# A minibinder against a 2Fe-2S ferredoxin

The starting design is a helical minibinder of 92 residues that rests mainly against the loops of its target, a 2Fe-2S ferredoxin from Cytophagales. Every structure and binding outcome described here is computed, not measured.

Target sequence: MPKITIKNLNNQEVDLYDPNKSVLQHLGEAYIDWMQACGGKGRCTTCAMVVHNGTQYLNVLTAAEEKFKNLGRLNSNQRLACQCVASGDIVISTPEKYQLPHVNYSDN

Starting binder: QTKKEKAKKKKAKAKAKLEKLAKAKGVELSEEELSELRKAVKSVEEGSPEYKVLLSKLAILQGIINLDAFEDDSIDEESVSNIIRLYFRYIN

Here is the predicted structure of the unmutated complex.
């Protein structure tokens, strides 16, 4: 079963049990606090994730992601968790900009 | 069109309120300040008076960042309300 590893949440692992659900949906169903001001609709960048490993297992950039990339609001090493479906193991982290105030993120 | 205009006004009001709070509390609107506040929060005892002050500053800055994460025509009133509800619980 593919897994998400979240580096800056102490390498916490989340199972990718449904190939039709987004990375953001998997995080939410595992009770991982992840910013999503627009509710995962691809209308904002707050669900951004840094992808450290496993980019080859992610779908091609969506139109929403291309738009934010062209605006300079999505970096080349970032994807929107709400726009991504993963078919293999990925290693991600929460960008500092979109970290939640009450969550204690690790330095790894 | 009218819904988008209301959302833009609500965003502007919320952002202006947070910017006033940032100025009042000496919070710079920069990535460097964000990183320094994150480090400072980790270095103090959870629940202490210092922790609460730092968390409030961090919440102000992150509220502004989250409001700016939308394209102008993609924001809605519910998203603005959600940002307000999330961060105002930490602001003192």
């Amino acid at each position: 079963m593919p897994k998400i590893t979240i580096k800056n949440l102490n390498n916490q692992e989340v199972d990718l049990y449904d190939p039709n659900k987004s990375v953001l949906q998997h995080l939410g169903e595992a009770y991982i606090d992840w910013m999503q001001a627009c509710g995962g609709k691809g209308r904002c960048t707050t669900c951004a994730m840094v992808v450290h490993n496993g980019t080859q297992y992610l779908n091609v950039l969506t139109a929403a992601e291309e738009k934010f990339k062209n605006l300079g609001r999505l970096n080349s090493n970032q994807r929107l968790a709400c726009q991504c479906v993963a078919s293999g193991d990925i290693v991600i982290s929460t960008p500092e900009k979109y970290q939640l105030p009450h969550v204690n993120y690790s330095d790894n | 069109q009218t819904k988008k205009e209301k959302a833009k006004k609500k965003k502007a009001k919320a952002k202006a309120k947070l910017e006033k709070l940032a100025k009042a509390k000496g919070v710079e609107l920069s990535e460097e300040e964000l990183s320094e506040l994150r480090k400072a929060v980790k270095s103090v005892e959870e629940g202490s008076p210092e922790y609460k002050v730092l968390l409030s500053k961090l919440a102000i800055l992150q509220g502004i960042i989250n409001l700016d994460a939308f394209e102008d025509d993609s924001i809605d009133e519910e998203s603005v309300s959600n940002i307000i509800r999330l961060y105002f619980r930490y602001i003192n």

From the binder's second helix, Arg38 and Lys42 reach the target's C-terminal stretch, between Glu96 and Asp107. The third helix meets the same stretch and also target Met35, Thr45 and Thr46. In the following loop, Phe70 lies against target Ala37, Cys38, Arg43 and Cys44. The fourth helix covers target Met35, Ala37 and Leu100 through His102.

Each variant makes one change to the incumbent, the best design so far.

1. We begin with Phe70Lys, which ranks far worse than the starting design. The phenylalanine ring rests on target Ala37, Cys38, Arg43 and Cys44, and its backbone hydrogen-bonds to target Arg73. With lysine, the binder cannot be placed reliably. A positive charge is probably unwelcome near two target arginines.

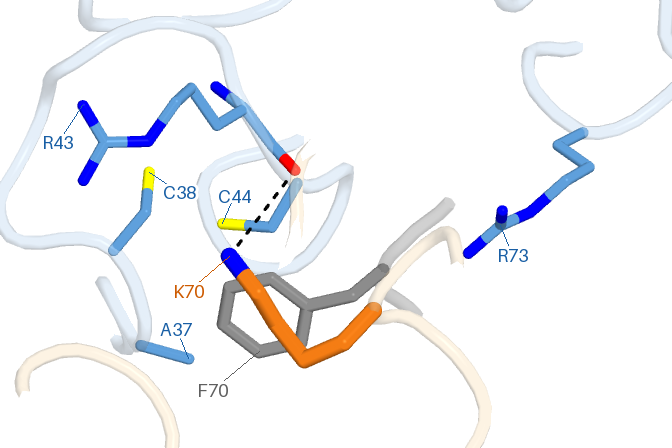
Phe70Lys, with the old side chain in gray, the new one in orange, and target Ala37, Cys38, Arg43, Cys44 and Arg73 in blue. The close-ups each come from a single predicted structure, whose polar contacts are dashed; some don't hold up in repeat predictions, and the text doesn't count them.

2. Tyr90Ser, in the fourth helix, makes the design far less likely to bind, by the model. Tyrosine lies against target Pro101 and His102 and hydrogen-bonds to the histidine. The serine variant has no dependable predicted arrangement, presumably because so short a side chain cannot cover those two rings.

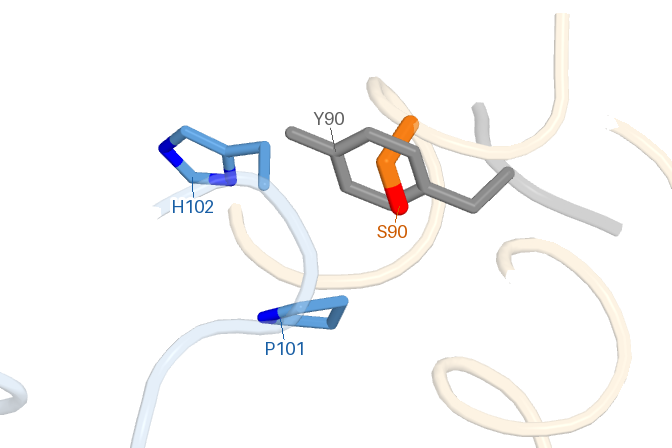
Tyr90Ser beside target Pro101 and His102.

3. In the second helix, Arg38Tyr is predicted to weaken binding. Arginine contacts target Glu96 and Gln99, with hydrogen bonds to the Gln99 side chain and the backbone of Gln99 and Leu100. How the variant sits is uncertain, but a single hydroxyl seems a poor replacement for arginine's several donors.

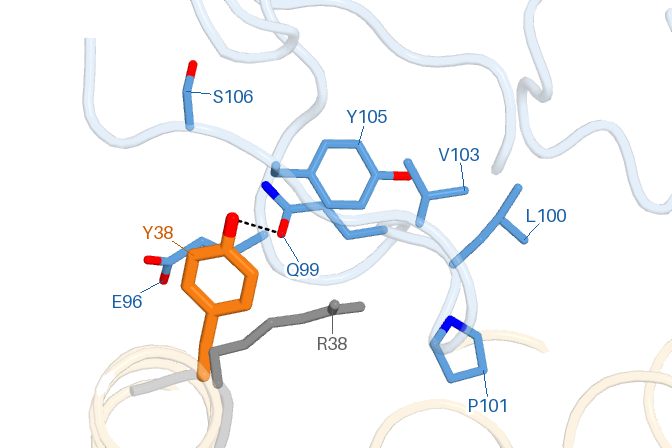
Arg38Tyr with target residues including Glu96, Gln99 and Leu100.

4. Back in the loop, Phe70Ala is inferior by the score. Alanine gives up the ring's contacts and only grazes target Arg73. Binder Ala69 trades its backbone bond with target Thr45 for one with Arg73, while binder Arg38 and Ile65 lose target Leu100 and Tyr98, respectively. Removing so much bulk may let the interface shift.

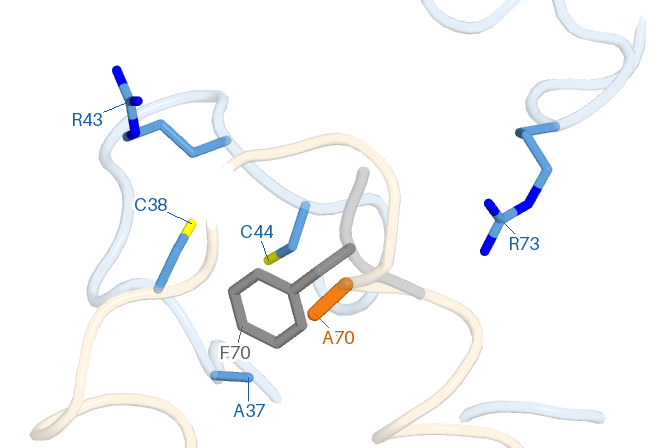
Phe70Ala among target Ala37, Cys38, Arg43, Cys44 and Arg73.

5. With Phe70Leu, the design is predicted to bind more tightly and becomes the incumbent. Leucine only brushes target Ala37, Arg43, Cys44 and Arg73, but binder Asn82 gains a hydrogen bond to the backbone of target Ala37. Perhaps a medium-sized hydrophobic residue fills enough space while letting the fourth helix settle.

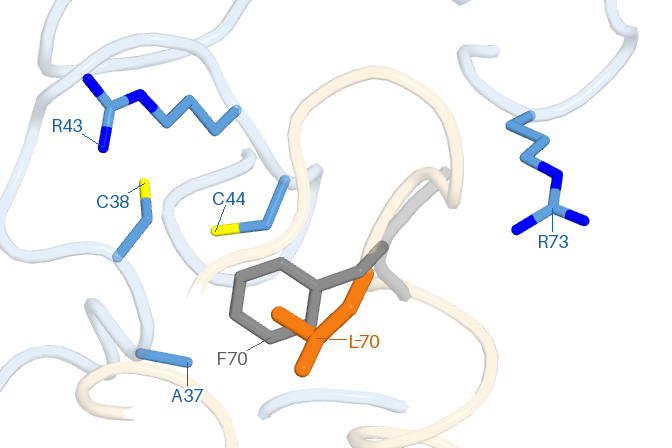
Phe70Leu among target Ala37, Cys38, Arg43, Cys44 and Arg73.

6. Ile65Val, in the third helix, ranks worse than the new incumbent. Both residues lean on target Lys97, so the contacts do not explain the difference. Valine's shorter reach or lower helix propensity could contribute.

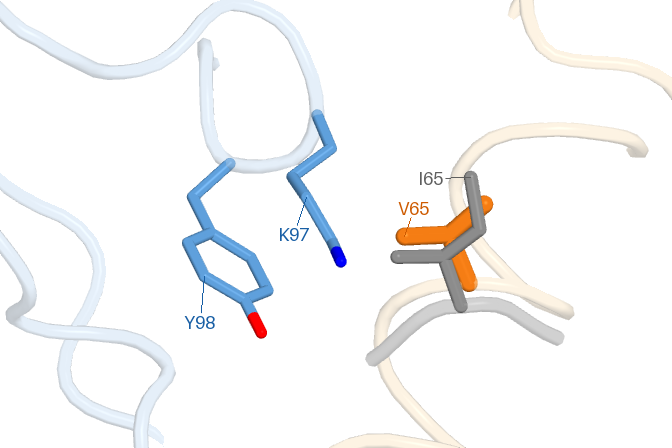
Ile65Val next to target Lys97 and Tyr98.

7. Arg38Tyr, now made alongside Leu70, gives a design predicted to bind more weakly. Tyrosine keeps contact with target Glu96 and Gln99 and bonds to the Gln99 backbone, but misses that of Leu100. Hydrogen bonds from binder Gln62 to the target Lys97 backbone and from binder Tyr90 to target His102 also disappear. Arginine appears to steady a wider network.

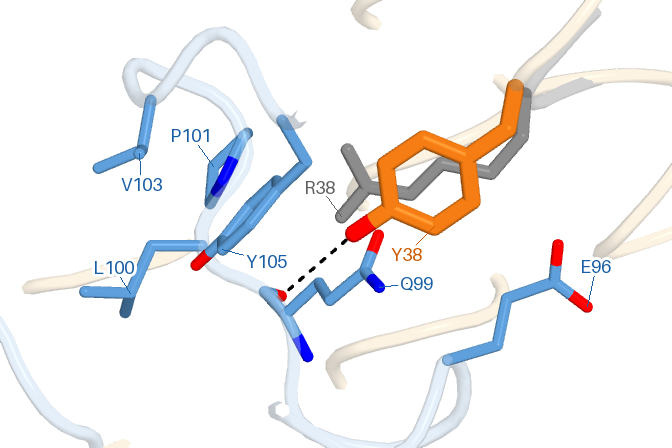
Arg38Tyr near target Glu96, Gln99, Leu100 and Pro101.

8. In the loop, Glu71Trp leaves the ranking about the same. Glutamate touches target Lys67, Phe68 and Leu71 and shares a backbone hydrogen bond with target Arg43. Tryptophan keeps Phe68 and Leu71, drops the others and adds target Arg73, while binder Tyr90 loses its bond to target His102. Gains and losses may cancel, and the incumbent stays.

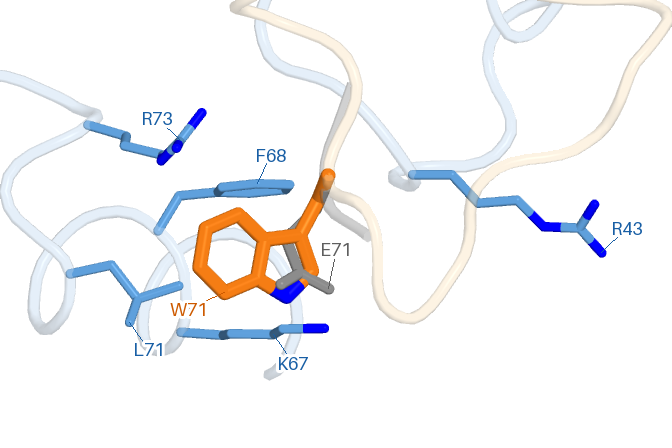
Glu71Trp with target Arg43, Lys67, Phe68, Leu71 and Arg73.

9. Ala69Ser, at the end of the third helix, leaves the design less likely to bind, by the model. Contact with target Tyr98 survives, but the residue's backbone now bonds to target Arg73 instead of the Thr45 backbone. The same exchange accompanies Phe70Ala, which suggests that the pairing with Thr45 is worth keeping.

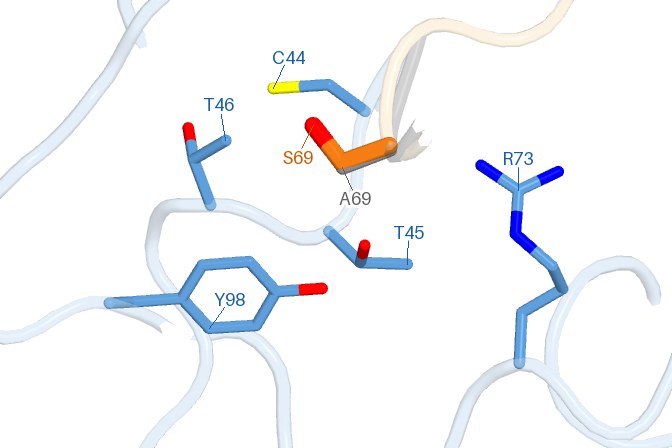
Ala69Ser near target residues including Thr45, Arg73 and Tyr98.

10. Ser79Thr, in the fourth helix, is predicted to weaken binding greatly. Serine hydrogen-bonds to the backbone of target Ala37, whereas threonine simply presses against Ala37 and Cys38. Farther away, binder Ser35 and Gln62 lose bonds to target Glu96 and the Lys97 backbone, respectively. A branch so close to the main chain may nudge the binder out of position.

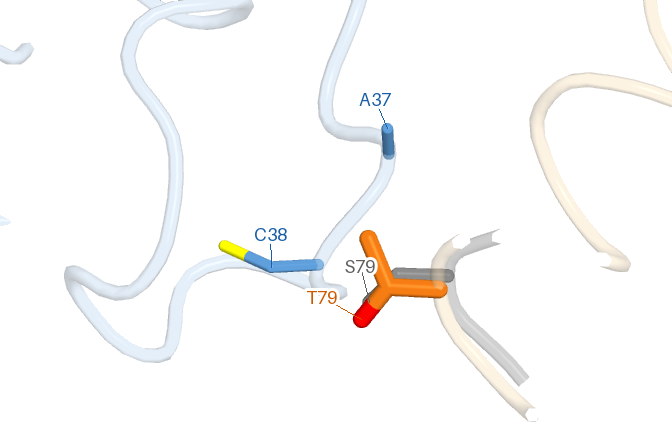
Ser79Thr beside target Ala37 and Cys38.

11. Along the same helix, Leu86Ile is superior by the score and is carried forward with Leu70. Leucine touches target Met35 and Leu100, while isoleucine touches only Met35. The contacts alone do not account for the gain, though isoleucine's shape may suit the methionine better.

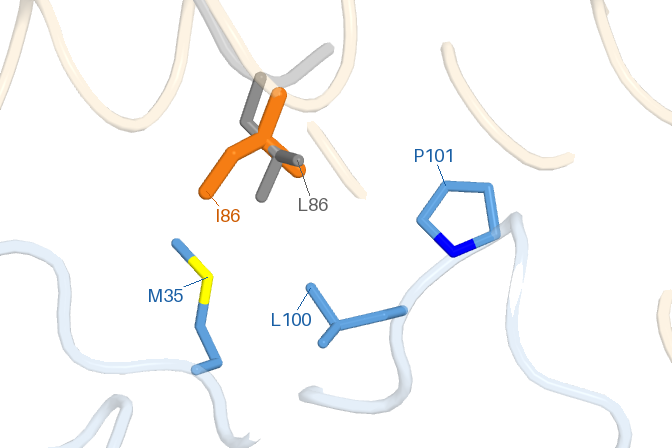
Leu86Ile with target Met35, Leu100 and Pro101.

12. Next door, Tyr87Ile ranks worse. Tyrosine spans target Met35 and Pro101 and hydrogen-bonds to the Gln99 backbone; isoleucine retains only Pro101. Binder Arg38 picks up a bond to that backbone and binder Leu58 reaches Pro101, but binder Leu34 loses target Lys97 and Gln62 loses the target Glu96 backbone. The rearrangement apparently cannot make up for the ring and its hydroxyl.

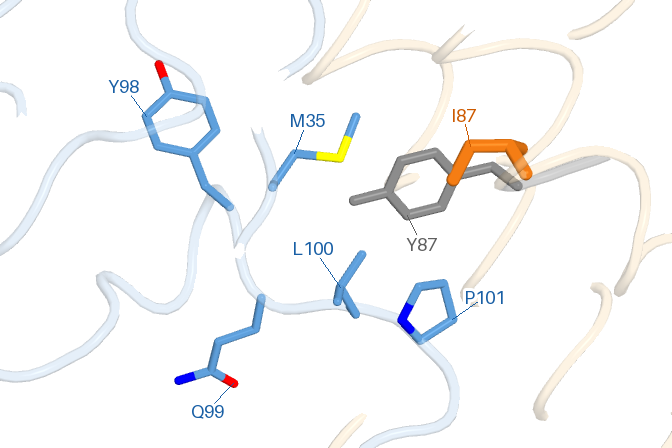
Tyr87Ile near target residues including Met35, Gln99 and Pro101.

13. Ser79Phe leaves predicted binding essentially unchanged and is not kept. The hydrogen bond to target Ala37 goes, and the ring spreads over target Ala37, Cys38 and Arg43. The binder loop gains backbone bonds to target Arg73 and Arg43, but binder Asp76 loses its salt bridge with Arg43, and Glu71 parts from target Leu71. Evidently there is room for bulk, and new contacts may offset the lost bond.

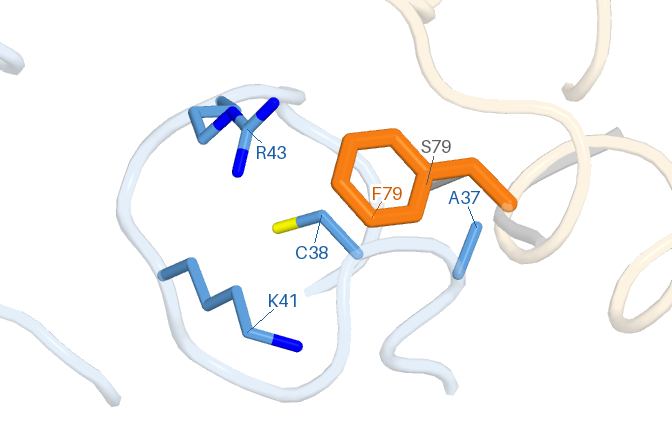
Ser79Phe with target Ala37, Cys38, Lys41 and Arg43.

14. In the second helix, Lys42Arg ranks about level with the incumbent, so lysine stays. Arginine preserves the salt bridge with target Asp107 but not the hydrogen bond to the Tyr105 backbone, and binder Glu71 loses touch with target Leu71. The positive charge seems to be what counts here.

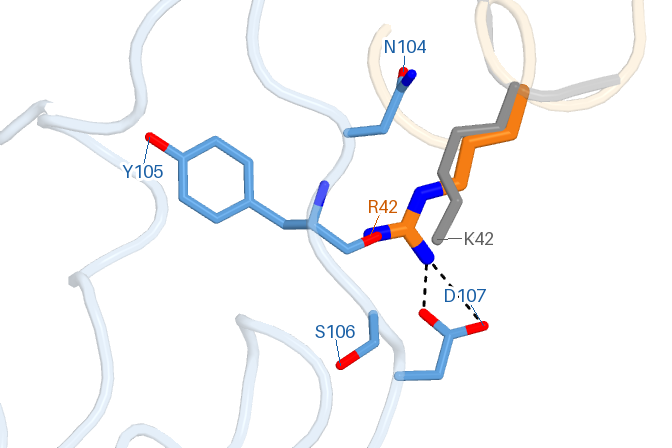
Lys42Arg alongside target Asn104, Tyr105, Ser106 and Asp107.

15. Glu71Asp, in the loop, is predicted to strengthen binding and joins Leu70 and Ile86 in the incumbent. Before the change, glutamate touches only target Phe68 and Leu71. Aspartate leaves Leu71, keeps Phe68, forms a salt bridge with target Lys67 and settles against target Arg43 with a backbone-to-backbone hydrogen bond. Binder Asp73 also pairs with Lys67, and the Leu70 backbone bonds to target Arg73. The shorter acid may fit the loop more closely to this basic patch.

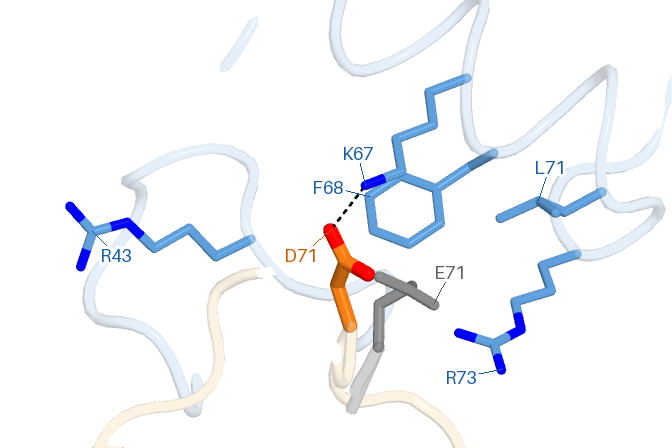
Glu71Asp with target Arg43, Lys67, Phe68, Leu71 and Arg73.

16. With Ile65Glu, in the third helix, the design is about as likely to bind, by the model, and isoleucine is retained. Glutamate rests on target Lys97 as isoleucine does, without forming a salt bridge. Binder Asn66 replaces Gln62 in bonding to the Lys97 backbone, Ala69 gains packing against target Thr45, and Ser35 loses its bond to target Glu96. Reach may matter more here than charge.

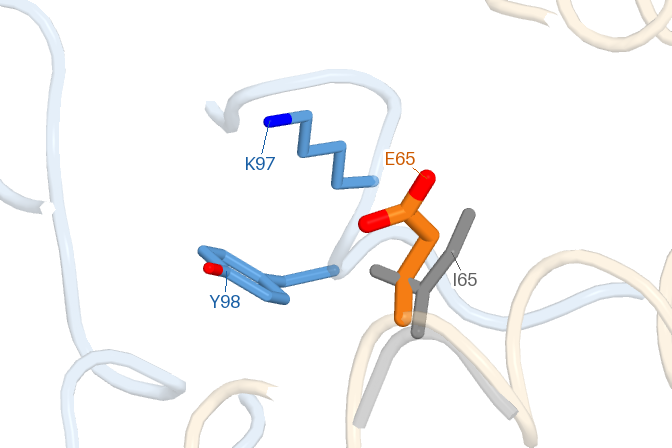
Ile65Glu next to target Lys97 and Tyr98.

The best design overall is variant 15, which carries Phe70Leu, Glu71Asp and Leu86Ile. It ranks far better than the start, and its interface is predicted with confidence.

Final binder: QTKKEKAKKKKAKAKAKLEKLAKAKGVELSEEELSELRKAVKSVEEGSPEYKVLLSKLAILQGIINLDALDDDSIDEESVSNIIRIYFRYIN

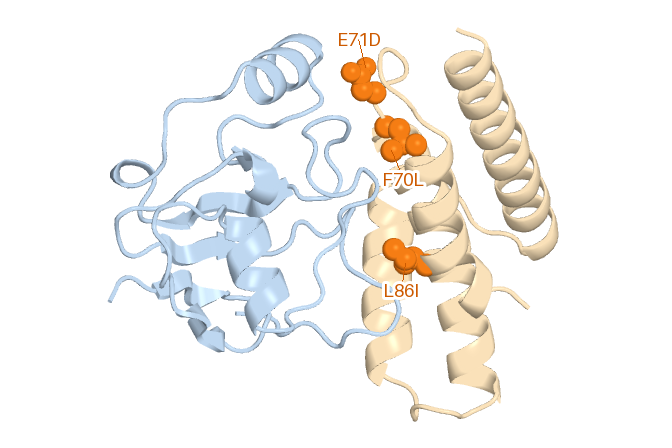
The whole final complex, with the target in pale blue, the binder in pale orange and the side chains changed from the start as orange spheres.

So what does this target want? Along its C-terminal stretch, the predictions favor hydrogen-bond donors and aromatic rings: arginine at binder position 38, a positive charge at 42 facing target Asp107, and tyrosines at 87 and 90 around target Pro101. Binder Gln62 also bonds to the backbone there, although no variant tests it. Against target Met35, isoleucine is preferred to leucine at binder position 86.

Around the binder's loop, the predictions favor alanine at 69, a medium-sized hydrophobic leucine at 70, and a short acid at 71 facing target Arg43 and Lys67. Binder position 65 accepts isoleucine or glutamate, and 79 accepts serine or phenylalanine. The predictions argue against lysine or alanine at 70, tyrosine at 38, and giving up the ring at 87 or 90. They also disfavor three changes that look conservative: valine at 65, serine at 69 and, especially, threonine at 79.